# Substitutions in an antibody Fv directed at ribosomal protein bS16

The target was bS16, a protein of the small ribosomal subunit. The site comprised a strand, nearby helices and adjoining loop residues. All structures and binding outcomes described here were computed, and none came from an assay.

Target sequence: MLKLRLTRLGDKKRPSYRIVAMEALSKRDGGAIAYLGNYFPLEDSKVVLKEEEILNYLKNGAQPTRTVKSILVKAGLWAKFEESKKK

Starting Fv: VH: QVQLQQSGAEVKKPGESLKISCKGSGYTFTYYNLGWVRQMPGKGLEWMGIIYPSDSDTRYSPSFQGQVTISADKSISTAYMQWSSLKASDTAMYYCARQHVYSGNVIEINLGGPFGIWGQGTMVTVSS VL: DIQMTQSPSTLSASVGDRVTITCRASQSIGYDLAWYQQKPGKAPKLLIYQASTLDSGVPSRFSGSESGTEFTLTISSLQPDDFATYYCQQTYRRPYTFGQGTKLEIK

Modelled complex:
Amino acid sequence: MLKLRLTRLGDKKRPSYRIVAMEALSKRDGGAIAYLGNYFPLEDSKVVLKEEEILNYLKNGAQPTRTVKSILVKAGLWAKFEESKKK
Amino acid sequence: QVQLQQSGAEVKKPGESLKISCKGSGYTFTYYNLGWVRQMPGKGLEWMGIIYPSDSDTRYSPSFQGQVTISADKSISTAYMQWSSLKASDTAMYYCARQHVYSGNVIEINLGGPFGIWGQGTMVTVSS
Amino acid sequence: DIQMTQSPSTLSASVGDRVTITCRASQSIGYDLAWYQQKPGKAPKLLIYQASTLDSGVPSRFSGSESGTEFTLTISSLQPDDFATYYCQQTYRRPYTFGQGTKLEIK
């Protein structure tokens, strides 16, 4: 099962994250299938998202973690995904 | 149809508290962000802050930080603005508005977008 | 914070005129600019987002453009319904600041 999740970058005092697609059993970046963006909580929650790629993974059944879903909702991508299901 | 229904006009005295509401209907409340906008009589629009109902994150304009509290109750699809102690200078029209975020291939932080759906406004009058 | 400076503050025009309102950002905001129309006693109405995209149901006589940090709202042939106050808003970065407004009046 593919998940959309955060993987931490930087040190623990100044965390930043990659948003990635990966198999649910993988725990490291070496198991990532695709890079989908970045999340910088200490930079006013700056987010960089690859919109079309994320929507394609969601369409194909990838499951975001709770945190990634919150990011996608705030970005308007979740609403866009939900509308795409109505045809 | 998508609607934002705001609570009725308020007449208050300085020092009183107030909580006004904005109820969303016709859409999934947690999928969209809600902003608050002040318009003082005869003046322009001022962005006050935004709430992200998906996780209750709230961000304020520096001009309003510490002056008001924005909150939401997603179980009843309602956002709120409240003052602990009103001033005469709080006399204004207060709008809530639903943000629609539009983006290209790369979306940056402060995930902004236009306010496409507006409440009708709540007039707040604060006078002695 | 990003400041949005609108000009002119007041504009007098006649039905049929071509009208231009400008809005300048204090820094780069890409295309993240919206235009709103507000009539007395009413909530603002979205006209244009992403600098040049018309919202659904907005007449084609409205258009938006940008050059660097300067954004322009144009009404190609003014109609009676167009007399209102217009606001720009940057939607690039919190706080999402508005311009001070342009009142469009009948000449």

Numbering is sequential along each chain. Antibody residues are marked HC (heavy chain) or LC (light chain), and unmarked residues belong to the target. Each design was built on and compared with the current lead, initially the starting Fv.

## HC Y31A and G104P

HC Tyr31, in CDR-H1, rested against Trp78 and Glu82, while HC Gly104, in CDR-H3, grazed Glu51. Swapping in Y31A and G104P gave a far weaker predicted binder, with no reliable placement on the target. Losing the ring or constraining the loop with proline could each have been responsible.

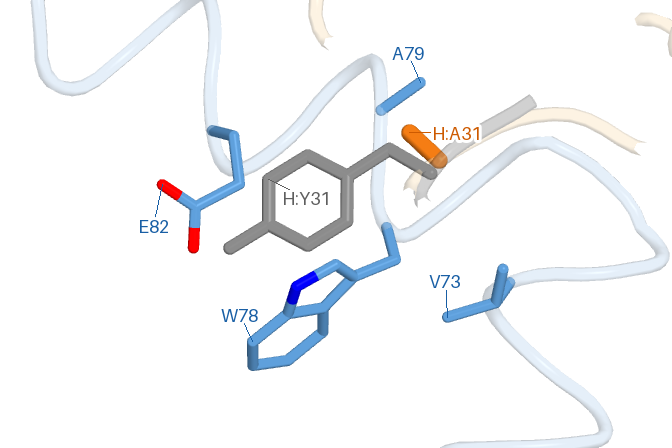
HC Y31A beside Trp78, Ala79 and Glu82, with the old side chain gray, the new one orange and target residues blue. Only one of the repeated predictions is pictured each time, with dashes for its possible hydrogen bonds; a bond that most other predictions lack is treated as absent in the text.

## HC Y31F and S54K

HC Tyr31 lay against Trp78 and Glu82, and HC Ser54, in CDR-H2, against Val73. For this binder, Y31F with S54K hindered predicted binding, and the pose was uncertain. The missing hydroxyl may have mattered, or the new lysine may have been repelled by Lys69 and Lys74.

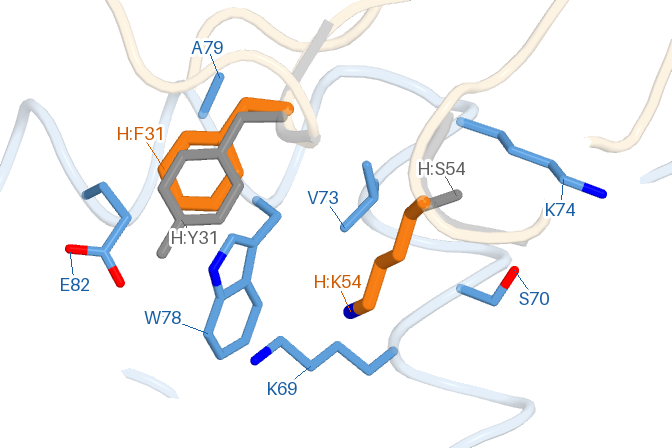
HC Y31F and S54K overlaid on the earlier pose, near Lys69, Val73, Lys74, Trp78 and Glu82.

## LC D55E

LC Asp55, in CDR-L2, had no persistent target contact. D55E rendered the Fv less potent in predicted binding and left its placement unresolved. The contacts did not explain this result.

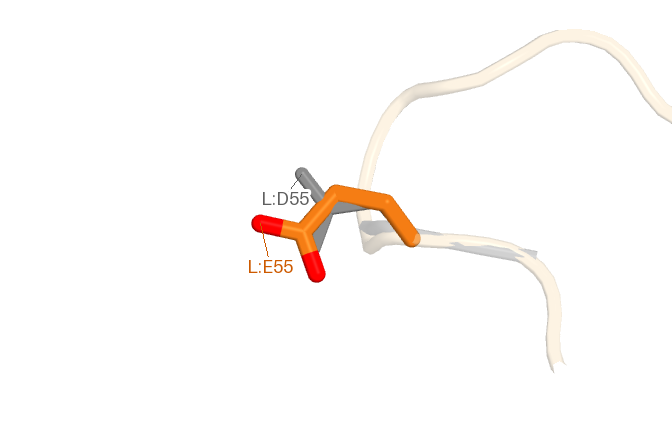
LC D55E overlaid on the earlier pose, with no target residue close enough to show.

## HC I109V

HC Ile109, in CDR-H3, lay against Val47 and formed a main-chain hydrogen bond with it. Per the model, binding moved upward after I109V, and this design became the current lead. The valine touched Val47 only lightly, so added contact did not explain the gain. Valine retains the β-branching that suits an extended strand, and its smaller size may have eased the fit.

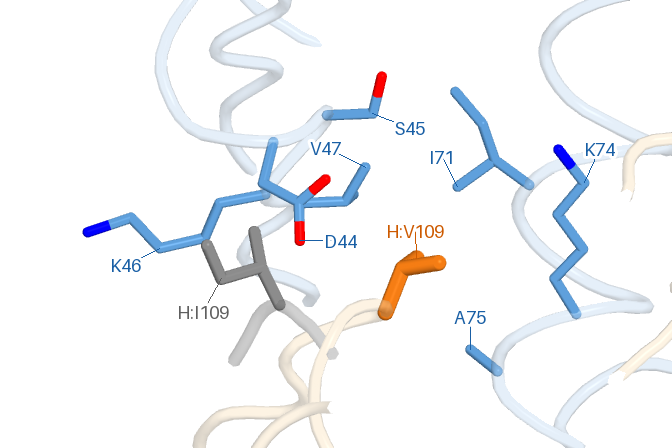
HC I109V near Val47, Ile71, Lys74 and Ala75.

## HC Y32I, V106K and E108W

HC Tyr32 contacted Ala79, HC Val106 brushed Val48 and Leu49, and HC Glu108 lay against Lys46. With Y32I, V106K and E108W swapped in, the Fv ended up a much weaker predicted binder, lacking a dependable pose. Loss of the tyrosine ring, added positive charge near target lysines, or the bulk of tryptophan might each have contributed.

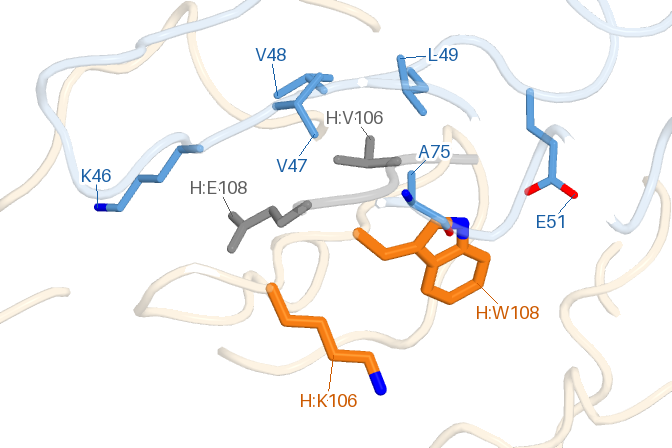
HC E108W and V106K alongside Lys46, Val48, Leu49 and Glu51.

## HC Y52F, D57E and L111F

HC Tyr52 rested against Lys74, HC Asp57 formed a salt bridge with it, and HC Leu111 had no stable contact in the current lead. Together, Y52F, D57E and L111F helped predicted binding, and all were carried forward.

HC Phe52 and HC Glu57 preserved the Lys74 interactions, while HC Phe111 reached Ser45, Lys74 and Ala75. HC Arg59 gained a hydrogen bond to the Asp44 backbone, HC Val101 met Gly76, and the HC Tyr102 backbone bonded to Lys80. HC Ser54 lost its packing with Val73, and HC Asn110 and LC Arg94 lost hydrogen bonds to Asp44. The larger ring plausibly filled space between strand and helix, although its contribution was not isolated.

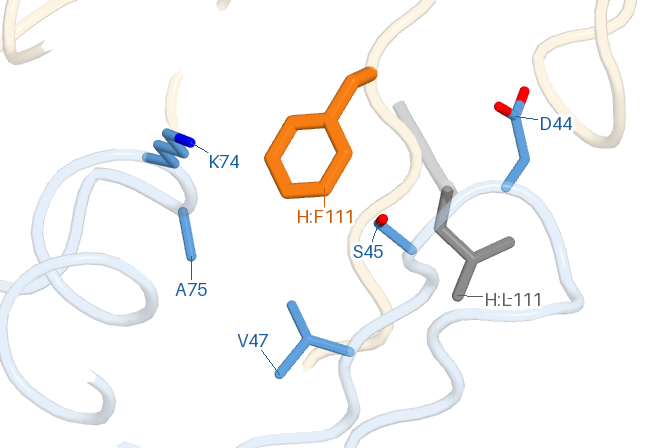
HC L111F near Ser45, Lys74 and Ala75, with the earlier binder overlaid on the new pose.

## HC N105G

HC Asn105 formed a main-chain hydrogen bond with Glu51. N105G lowered the predicted binding potency. The bond persisted, so glycine's flexibility may instead have made the bound loop conformation more costly to adopt.

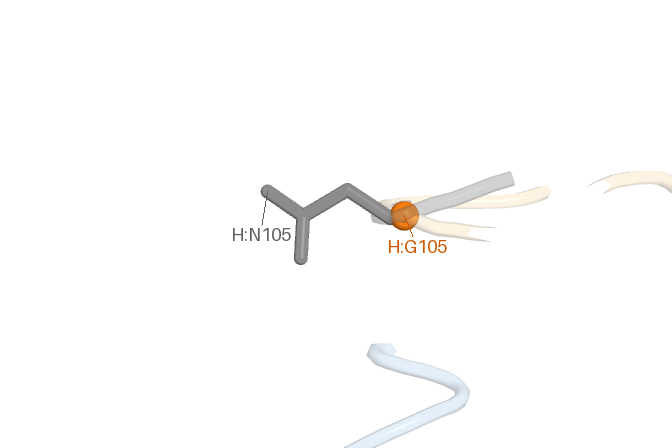
HC N105G, with no target residue near enough to be drawn.

## HC V101A and Y102Q

HC Val101 contacted Gly76 and Lys80, and the HC Tyr102 backbone bonded to Lys80. Modelled binding moved downward after V101A and Y102Q. HC Gln102 kept the backbone bond, but HC Ala101 only skimmed Lys80. HC Phe111 also lost contact with Ala75, and LC Arg94 lost a backbone bond to Asp44. Reduced nonpolar bulk probably loosened the fit, though the two substitutions were not separated.

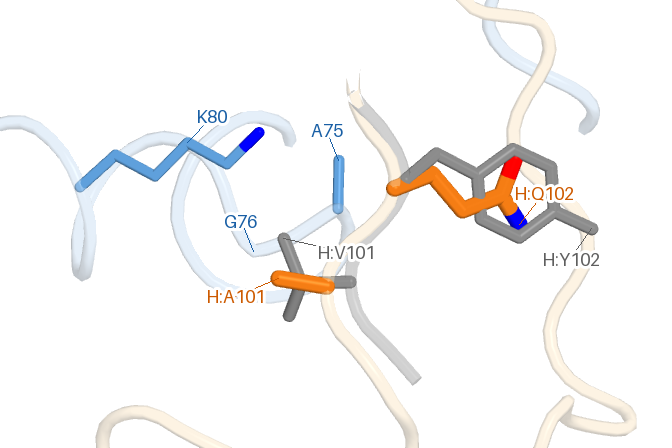
HC V101A and Y102Q near Ala75, Gly76 and Lys80.

## HC V106T

HC Val106 lightly touched Val48, Leu49 and Lys50. Swapping in V106T left predicted binding about level with the current lead, which was retained. Threonine made the same marginal contacts, suggesting that this position tolerated a polar group of similar shape.

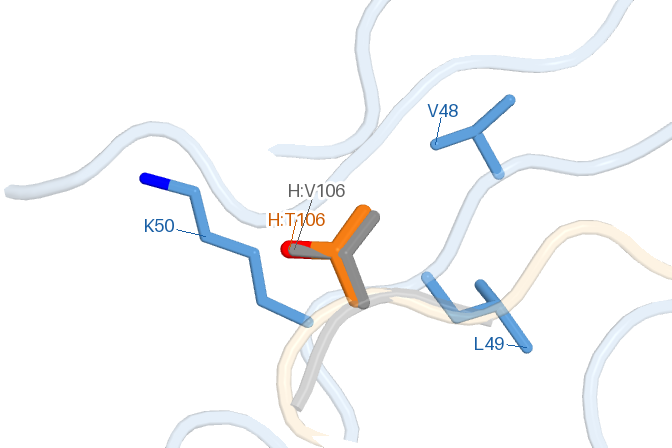
HC V106T beside Val48, Leu49 and Lys50.

## HC S54Y and N105K

HC Ser54 now only grazed Val73 and Lys74, and HC Asn105 held its main-chain bond with Glu51. S54Y with N105K helped predicted binding, and the pair entered the current lead. HC Tyr54 settled against Ser70 and Val73, while HC Lys105 kept the backbone bond without forming a salt bridge. Added coverage of the helix by the ring was a plausible reason, but neither substitution was examined alone.

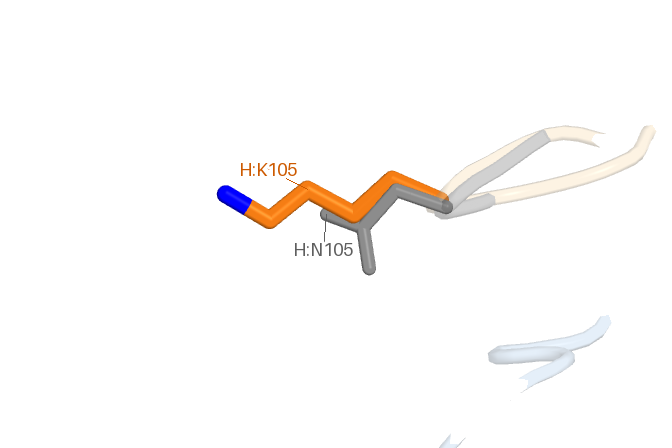
HC N105K, with no target residue within drawing range.

## HC F52Y

HC Phe52 lay against Lys74. The reversion F52Y rendered the Fv neither more nor less potent in predicted binding and was not kept. Tyrosine made the same contact, and HC Asn110 regained a hydrogen bond to Asp44. Either ring apparently served to cover the lysine's aliphatic chain.

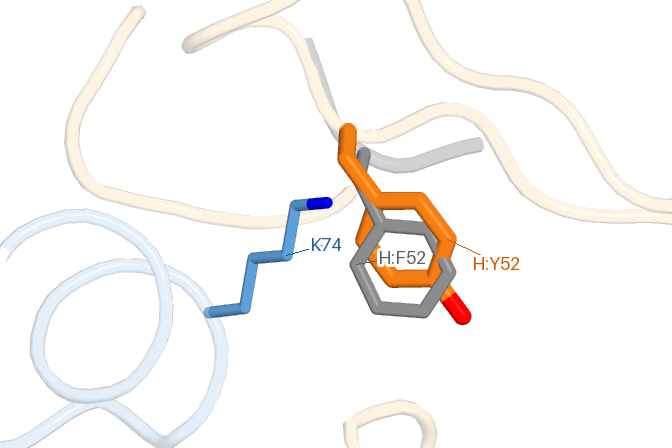
HC F52Y next to Lys74.

## HC D55Y, K105Y and F111N

HC Asp55 formed a salt bridge with Lys74, HC Lys105 bonded through its backbone to Glu51, and HC Phe111 contacted Ser45 and Lys74. Per the model, binding moved sharply downward after D55Y, K105Y and F111N, and no trustworthy pose emerged. Removing both a charge partner and an aromatic neighbor of Lys74 was a likely cause, although HC K105Y could also have contributed.

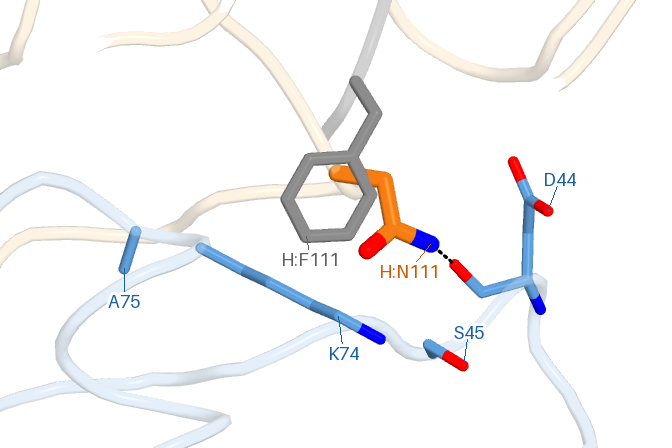
HC F111N near Asp44, Ser45, Lys74 and Ala75.

## HC Y31K and LC Y96L

HC Tyr31 covered Trp78, Ala79 and Glu82, and LC Tyr96, in CDR-L3, hydrogen-bonded to Asp44. Swapping in both substitutions produced a far weaker predicted binder whose orientation was uncertain. Lysine lacks a flat ring to lay against the helix, and leucine cannot supply the side-chain hydrogen bond, so either loss may have mattered.

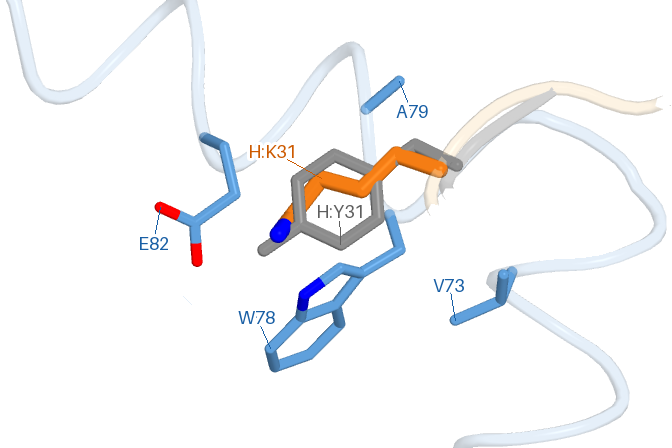
HC Y31K near Val73, Trp78, Ala79 and Glu82.

## HC G104Y and LC Y92E

The HC Gly104 backbone bonded to Glu51, and LC Tyr92 brushed Lys46. HC G104Y with LC Y92E was roughly neutral for predicted binding and was not adopted. HC Tyr104 kept the backbone bond, while LC Glu92 made no lasting contact. HC Asn110 gained a bond to Asp44 as LC Tyr96 lost one, and HC Val109 lost contact with Ala75. These shifts may have offset one another.

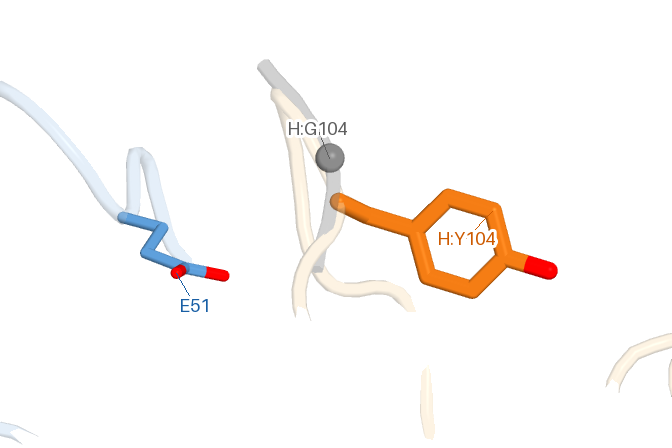
HC G104Y beside Glu51.

## HC E108V and N110T

HC Glu108 lay against Lys46 and Val48 and formed a salt bridge with Lys46, which HC Asn110 only grazed. E108V with N110T rendered the Fv more potent in predicted binding, and both were kept. The salt bridge disappeared, but both new side chains rested against Lys46, and LC Arg94 gained packing with Asp44. Two β-branched residues may have stabilized the extended loop enough to outweigh the lost ion pair.

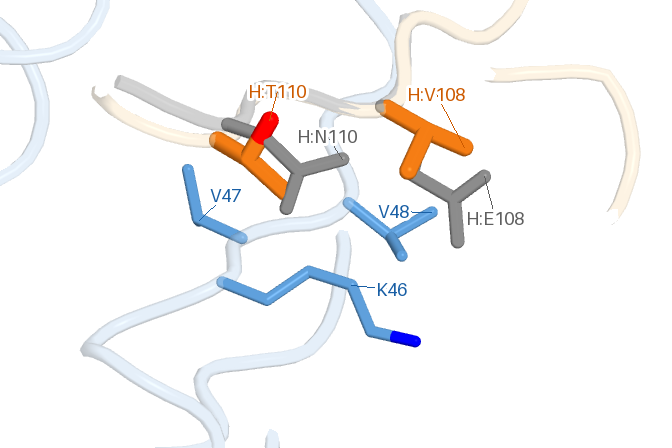
HC E108V and N110T alongside Lys46, Val47 and Val48.

## Final design and preferences of the target

This last design was the best overall, with a confidently modelled interface and far better predicted binding than the starting Fv. It carried HC Y52F, S54Y, D57E, N105K, E108V, I109V, N110T and L111F, with the LC unchanged.

Final Fv: VH: QVQLQQSGAEVKKPGESLKISCKGSGYTFTYYNLGWVRQMPGKGLEWMGIIFPYDSETRYSPSFQGQVTISADKSISTAYMQWSSLKASDTAMYYCARQHVYSGKVIVVTFGGPFGIWGQGTMVTVSS VL: DIQMTQSPSTLSASVGDRVTITCRASQSIGYDLAWYQQKPGKAPKLLIYQASTLDSGVPSRFSGSESGTEFTLTISSLQPDDFATYYCQQTYRRPYTFGQGTKLEIK

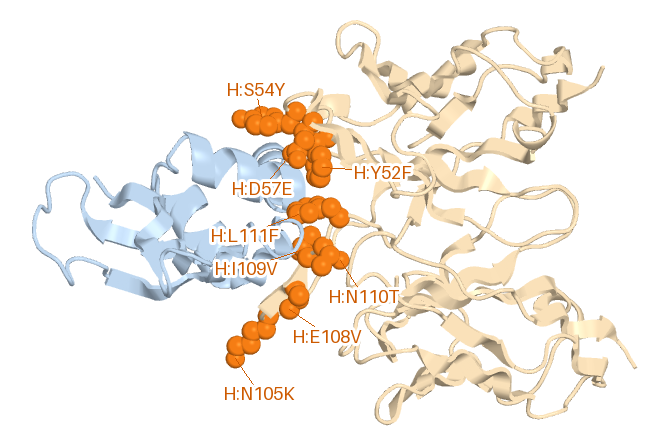
The final complex, with the target pale blue, the binder pale orange and side chains that differ from the start as orange spheres.

The predictions favored an extended CDR-H3 pairing with the target strand, through main-chain bonds from HC Lys105, Ile107 and Val109 to Glu51, Leu49 and Val47, respectively. Compact β-branched side chains suited HC positions 108 to 110. Around Lys74, the favored arrangement combined acids at HC 55 and 57, rings at HC 52 and 111, and a bond from HC Asn33 to the target backbone.

The helical surface was best covered by tyrosines at HC 31, 32 and 54, with HC Val101 against Gly76 and Lys80. HC Arg59, LC Arg94 and LC Tyr96 supplied positive charge and hydrogen bonds to Asp44.

The predictions argued against glycine at HC 105 and, for unexplained reasons, glutamate at LC 55. They also disfavored designs that replaced HC Tyr31, shrank HC 101 and 102, or stripped Lys74 of its partners, although that evidence came only from combined substitutions.